# Side-chain replacements in a nanobody against a Streptomyces anti-sigma factor antagonist

Target, a Streptomyces anti-sigma factor antagonist or one domain of it: MGTTADLSQGYRVIRATGELDILTTPLLAGKLAEAQRGNRIPYLVADLTDVTFMDCTALGPLCTTRARCLDRTGWLRLVYSGRAVGLLLRAVDLTGAFPRYATVDAARQGVASAGCH

Starting nanobody, numbered sequentially along the chain: QVQLVETGGGLVQTGGSLRLSCKASGRGFSILKMGWFRQAPGKERDFVAKISWIGGITTYADSVKGRFTISRDNASNMVYLLMNNLKPEDTAVYYCAALVQYPGRPLVNPDFDYWGQGTQVTVSS

Modelled complex:
């Protein structure tokens, strides 16, 4: 299921590459927190397309950021295509909170991936 | 290597209660989820309940919803199944299951990887 948002205030893309683990997750968390600052409704896309490994340390910042965005009527949407992100989200039952978007443009428009995998 | 040990099974009368426990022992892993399955004689193993470790999200089979409660203790790597209002249909071997993540090892699939030996629960009339 996708949703359309009013993007007159713009959206922000936060991109991660390589490994998301205890050493690198703080950098992602900092960028997510910075992208939410200000009076604008937070429309955030986390682009994880080039993430090659992800462990559970990244889930906290993603969930916290999603909740904060939703509180301000915004959203956090994830772009991912590899097994690293998808398998972890399924393992912890977070695919409902983080449906897969195939591209940043699809995430911007709220159009989740056809076929869902 | 993760090892799962169930305790708490036994014989109980209809309408009674039991609490099952399962400890995930070993080193160097993070638990992603744990759960309970059961297998009655002559039947396939059925899902009972699961709990995600980080979010604490619980899921129950329809046949046990409202009667069984799954919970966890993150510090001790324990999962519990409180079974209330037991019925003869609940008679089965109950298996603990876990999915874990080791540092630097990608997940292969999102399904449970590790299983306990099982504990018998028998509900008499």

All structures and effects described here were predicted by computation and judged at the interface, not measured.

1. The first candidate changed the starting design, the initial baseline, by S30→L in CDR1 and Q101→I in CDR3. S30 had only grazed target C56, while Q101 had rested against target D55 and hydrogen-bonded to the backbone of target M54 and C56. The candidate was predicted to bind far worse, and no reliable complex emerged. Isoleucine has no side-chain amide to make those bonds, a plausible cost, although the larger residue at 30 may have contributed.

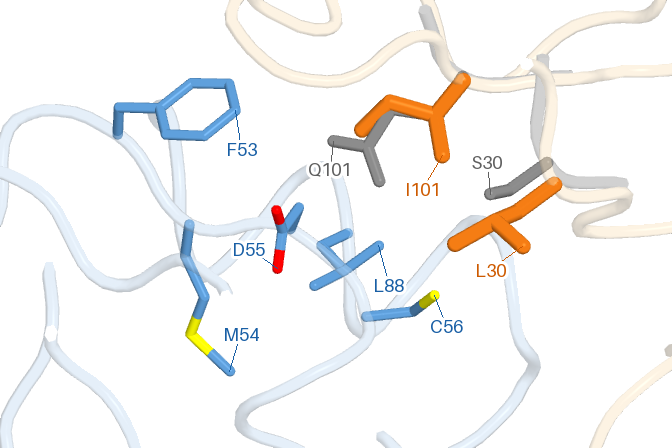
Q101→I and S30→L near target M54, D55 and C56, with old side chains in gray, new ones in orange and target residues in blue. These views use one predicted model apiece and draw its polar contacts as dashes; the text goes by what most predictions agree on, which may be fewer bonds.

2. K33→Q, K50→A and G104→L touched all three CDRs. K33 had lain against target A91, K50 had formed a salt bridge with target D93, and G104 had brushed target F53. Predicted binding was much worse, with no dependable placement of the nanobody. Removing both lysines probably left the acidic target D93 without a counter-charge, but the bulk added at 104 was another possible cause.

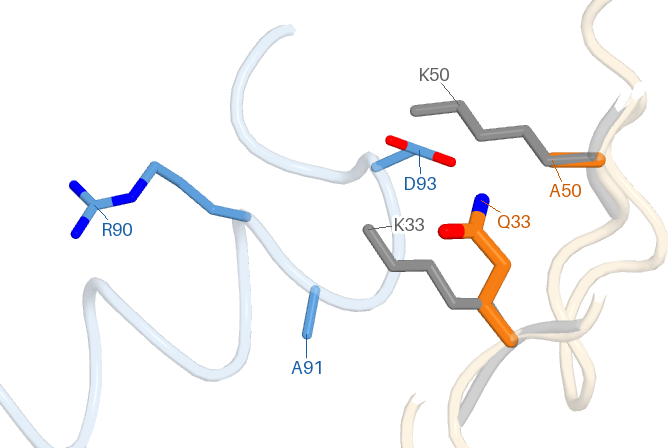
K33→Q and K50→A, overlaid on the baseline pose, near target R90, A91 and D93.

3. K33→T was paired with I54→L in CDR2. The lysine had contacted target A91, and the isoleucine had met L59 on a target helix. This pair was predicted to bind far worse, and its position on the target was uncertain. The K50 side chain was still present, so the loss suggested a need either for the reach and charge of K33 or for a β-branched shape at 54.

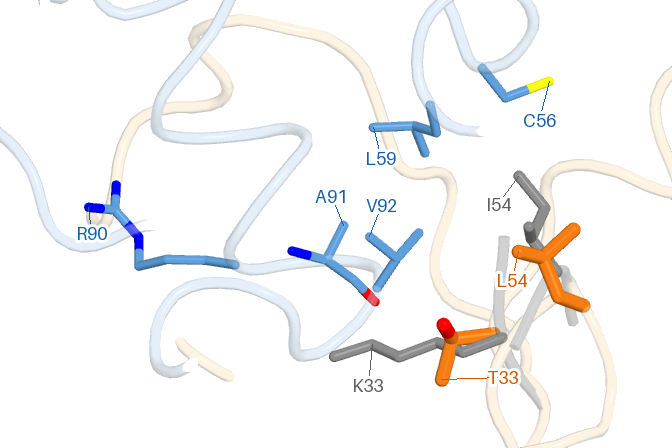
I54→L and K33→T, overlaid on the baseline pose, near target L59, A91 and V92.

4. Within CDR3, L99→F and P110→S altered two residues facing the same target helix. L99 had touched target A91, and P110 had covered target L87, R90 and A91. The prediction was for worse binding, without a trustworthy pose. A small polar serine would be a poor cover for that largely nonpolar surface, and a phenyl ring may have been too large at 99.

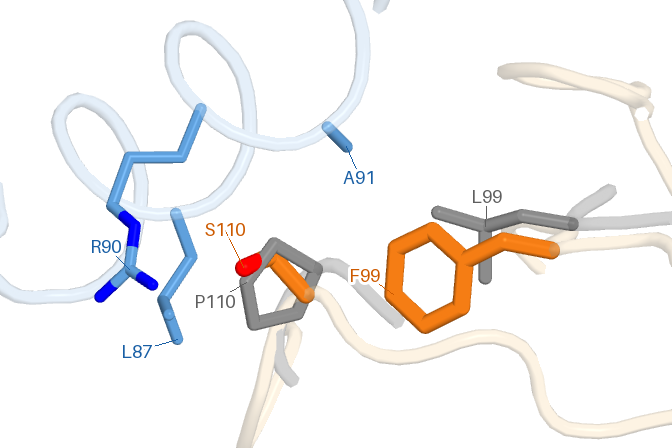
P110→S and L99→F beside target L87, R90 and A91.

5. K33→I and K50→H replaced the lysine beside target A91 and the lysine paired with target D93. Binding was predicted to be far worse, and the model settled on no clear arrangement. Histidine is shorter than lysine and mostly uncharged at neutral pH, while isoleucine carries no charge. As in candidate 2, the loss of positive charge near target D93 was a likely cause, though neither lysine was tested alone.

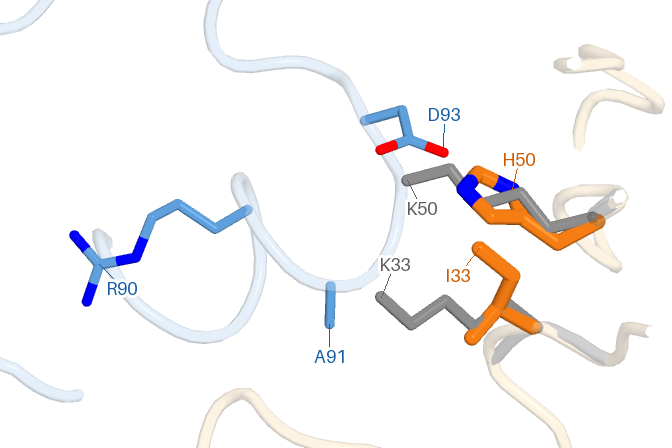
K33→I and K50→H, overlaid on the baseline pose, near target R90, A91 and D93.

6. S52→T in CDR2 accompanied L107→I in CDR3. S52 had sat against target V92, and L107 against target L87 and L88. The candidate was predicted to bind better and became the baseline. T52 reached target D93 as well as V92, whereas I107 kept target L87 but, in this model, not L88. Threonine's extra methyl group may have filled the interface more closely while preserving a hydroxyl, but the gain belonged to the pair.

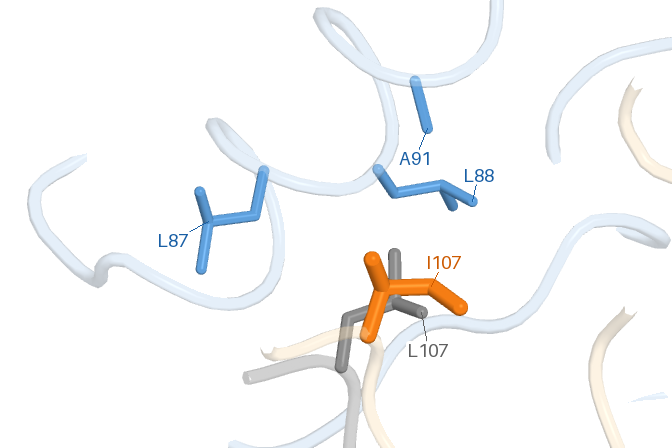
L107→I beside target L87, L88 and A91.

7. The next replacements were I54→V and Q101→M. I54 had contacted target L59, while Q101 in this baseline had touched target D55 and bonded to the backbone of target C56. Predicted binding was essentially unchanged, and the baseline stayed. V54 still met target L59. M101 gave up the hydrogen bond and lay against target F53 and D55, while binder L99 lost target A91. Nonpolar contact by the flexible methionine may have offset the missing bond.

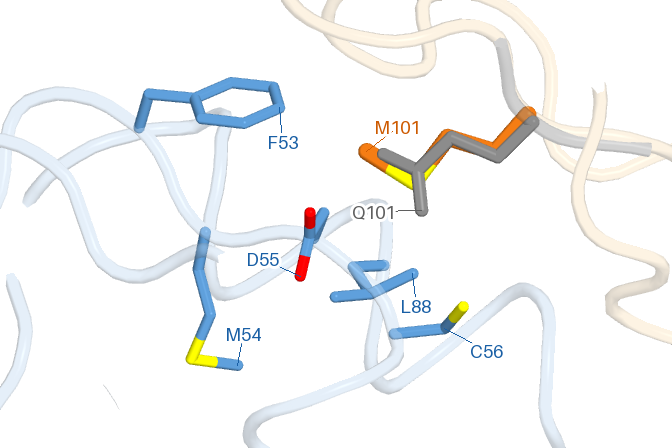
Q101→M near target F53, M54, D55 and C56.

8. N109→G and P110→V changed neighbouring CDR3 residues. N109 had made no lasting contact, whereas P110 had lain across target L87, R90 and A91. This candidate was predicted to bind worse. G109 remained clear of the target, and V110 retained target R90 and A91 but not L87. Binder P106 also lost target F53, and I107 lost target L87. Introducing glycine while removing proline may have loosened the loop, which would explain the losses beyond the replaced positions.

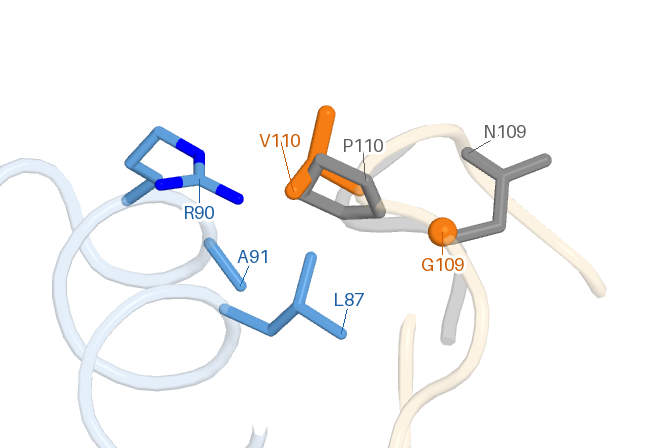
P110→V and N109→G near target L87, R90 and A91.

9. N109→G and P110→V were tried again, now with D113→E in CDR3. Of the old residues, only P110 had steadily touched the target, at L87, R90 and A91. The result was predicted to bind about as well as the baseline, which was retained. G109 skimmed target L87, and V110 met target R90 and A91. Binder K33 lost a hydrogen bond to the backbone of target A91, and L99 lost contact with that residue. Comparison with candidate 8 suggested that E113 helped here, but it made no steady contact to explain why.

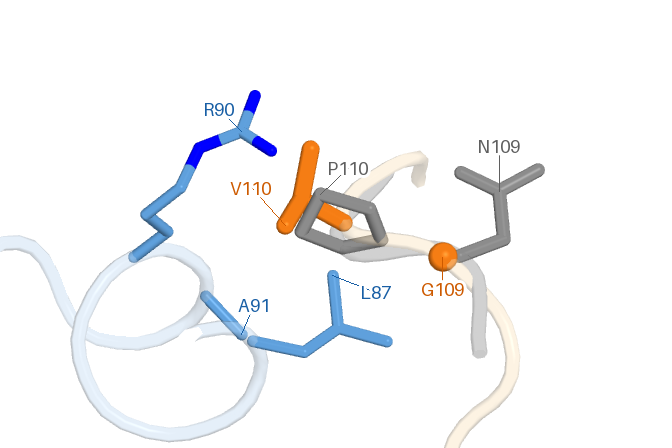
P110→V and N109→G beside target L87, R90 and A91.

10. S30→A and L32→Y in CDR1 were combined with L99→I. S30 had lightly touched target C56, L32 had nestled among target C56, L88 and V92, and L99 had met target A91. Worse binding was predicted. The new residues kept those partners, and Y32 added a hydrogen bond to the backbone of target C56. Binder K33 gained a salt bridge with target D93, while Q101 gained target F53 and moved its backbone bond from target C56 to M54. In CDR2, however, T52 lost target V92 and I57 lost target D93. The larger tyrosine may have shifted the nanobody, adding polar bonds at the expense of close fit elsewhere.

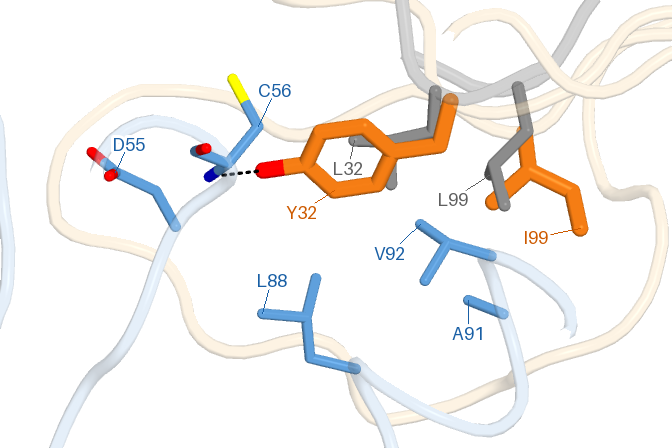
L32→Y and L99→I near target C56, L88, A91 and V92.

11. K50→L, I54→T and T59→P all fell in CDR2. K50 had supplied the salt bridge to target D93, I54 had contacted target L59, and T59 had made glancing contact with target D93. The candidate was predicted to bind far worse and could not be placed reliably. Leucine removed the charge, threonine brought a hydroxyl to a nonpolar partner, and proline could have distorted the backbone. Any of these might have been enough.

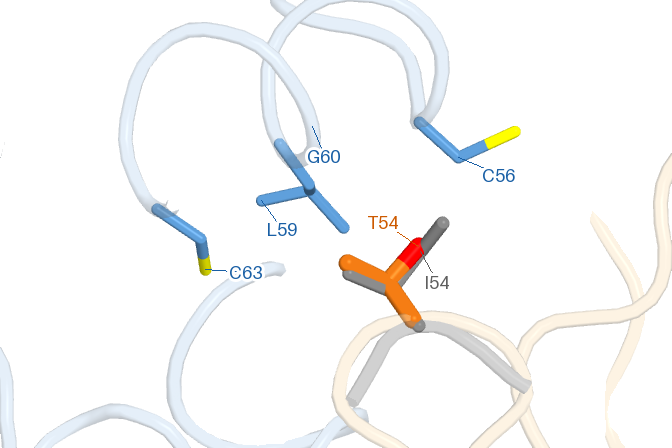
I54→T near target C56, L59, G60 and C63.

12. P103→Y and P110→V exchanged two CDR3 prolines. P103 had had no consistent target partner, while P110 had covered target L87, R90 and A91. Predicted binding was better, and this candidate became the baseline. V110 kept all of the proline's partners, although binder L99 lost target A91. Y103 made no steady contact, so the contacts did not explain the gain. With N109 retained, valine appeared able to cover target L87 as it had not in candidates 8 and 9, though Y103 may also have shaped the loop.

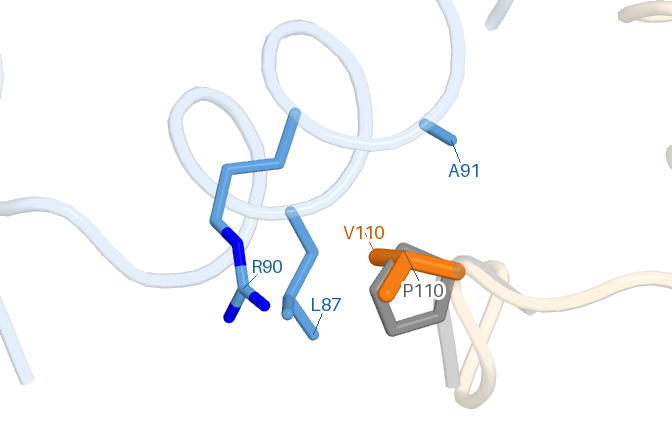
P110→V against target L87, R90 and A91.

13. I54→V, Q101→M and D113→E were applied to the new baseline. I54 had met target L59, Q101 had touched target D55 and bonded to the backbone of target C56, and D113 had had no steady partner. The combination was predicted to bind far worse, with no credible complex. The first two replacements had been tolerated in candidate 7, so context evidently mattered. The glutamine's hydrogen bond may have become more important once CDR3 carried Y103, V110 and E113.

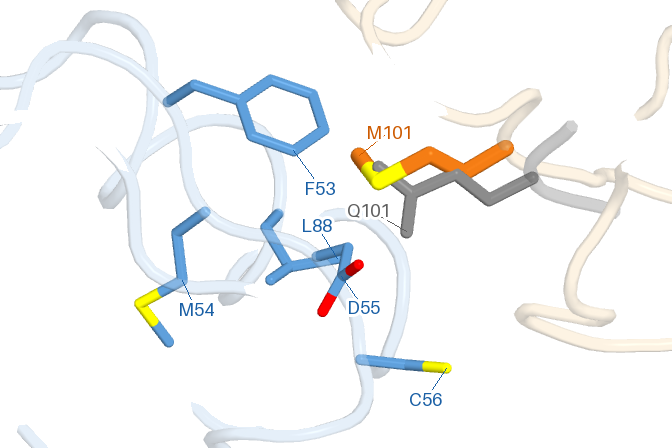
Q101→M beside target F53, M54, D55 and C56.

14. S30→N was joined by R105→D and I107→T in CDR3. S30 and R105 had grazed target C56 and F53, respectively, and I107 in this baseline had lain against target L87 and L88. Much worse binding was predicted, and the pose was left undetermined. Threonine probably suited the target's leucines poorly, and reversing the charge at 105 may have been unfavourable near target D55. The effects could not be separated.

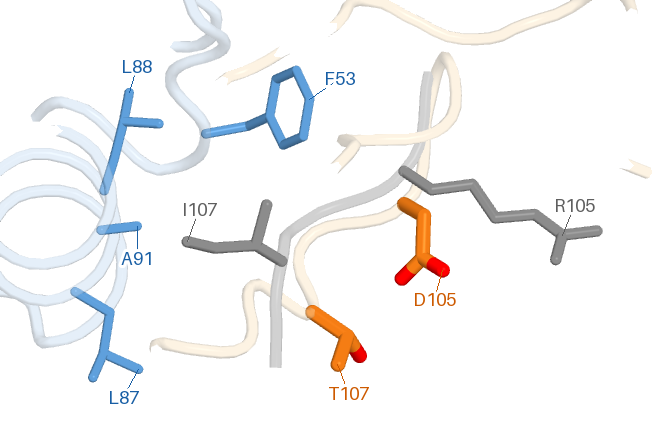
I107→T and R105→D near target F53, L87 and L88.

15. I54→V and G55→A in CDR2 were combined with D113→E. I54 had contacted target L59, while neither G55 nor D113 had steadily touched the target. This candidate was predicted to bind better, and all three replacements were kept. V54 preserved the contact with target L59, A55 just reached target L94, and E113 still had no steady partner. Alanine may have stiffened the loop while adding a little nonpolar surface. V54 and E113 had also been in candidate 13, so the contrast pointed to keeping Q101, adding A55, or both.

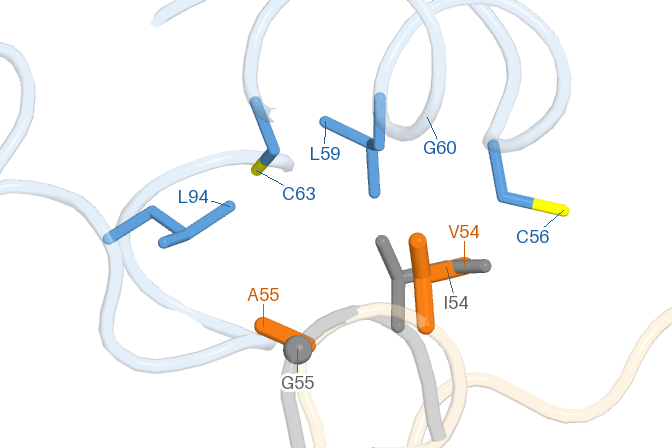
I54→V and G55→A near target C56, L59 and L94.

Candidate 15 was the best design overall, with a confidently modelled interface, and was predicted to bind far better than the start. It carried S52→T, I54→V, G55→A, P103→Y, L107→I, P110→V and D113→E.

Final nanobody: QVQLVETGGGLVQTGGSLRLSCKASGRGFSILKMGWFRQAPGKERDFVAKITWVAGITTYADSVKGRFTISRDNASNMVYLLMNNLKPEDTAVYYCAALVQYYGRPIVNVDFEYWGQGTQVTVSS

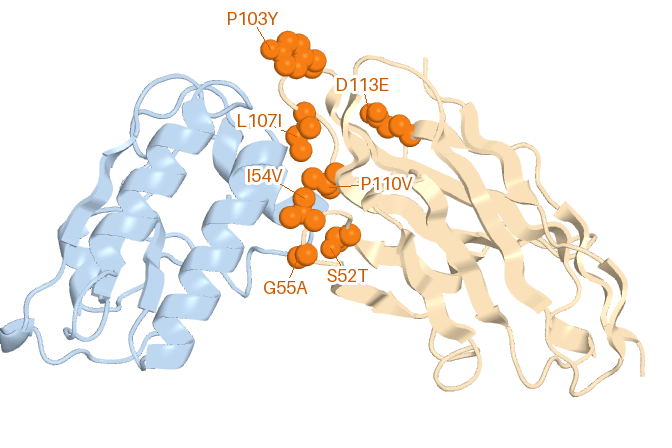
The final complex, with the target in pale blue, the nanobody in pale orange and side chains differing from the start as orange spheres.

The predictions favoured closely fitting nonpolar side chains over the target's helices: binder L32 against target C56, L88 and V92, V54 against target L59, I107 against target L87 and L88, and V110 across target L87, R90 and A91. Toward the target's loops, binder T52 met target V92 and D93, I57 met target D93 and L94, and P106 met target F53.

They also favoured keeping the polar anchors. Binder K50 supplied a positive charge for target D93, K33 bonded to the backbone of target A91, and the amide of Q101 bonded to the backbone of target M54 and C56.

The changes to avoid were loss of either lysine, polar residues at binder positions 54, 107 or 110, and aromatic bulk at 32 or 99. Replacing Q101 or putting glycine at 109 was at best neutral. Because every candidate carried several replacements, these cautions were inferences from combinations. The predicted gains came mostly with modest changes of shape that left the anchors in place.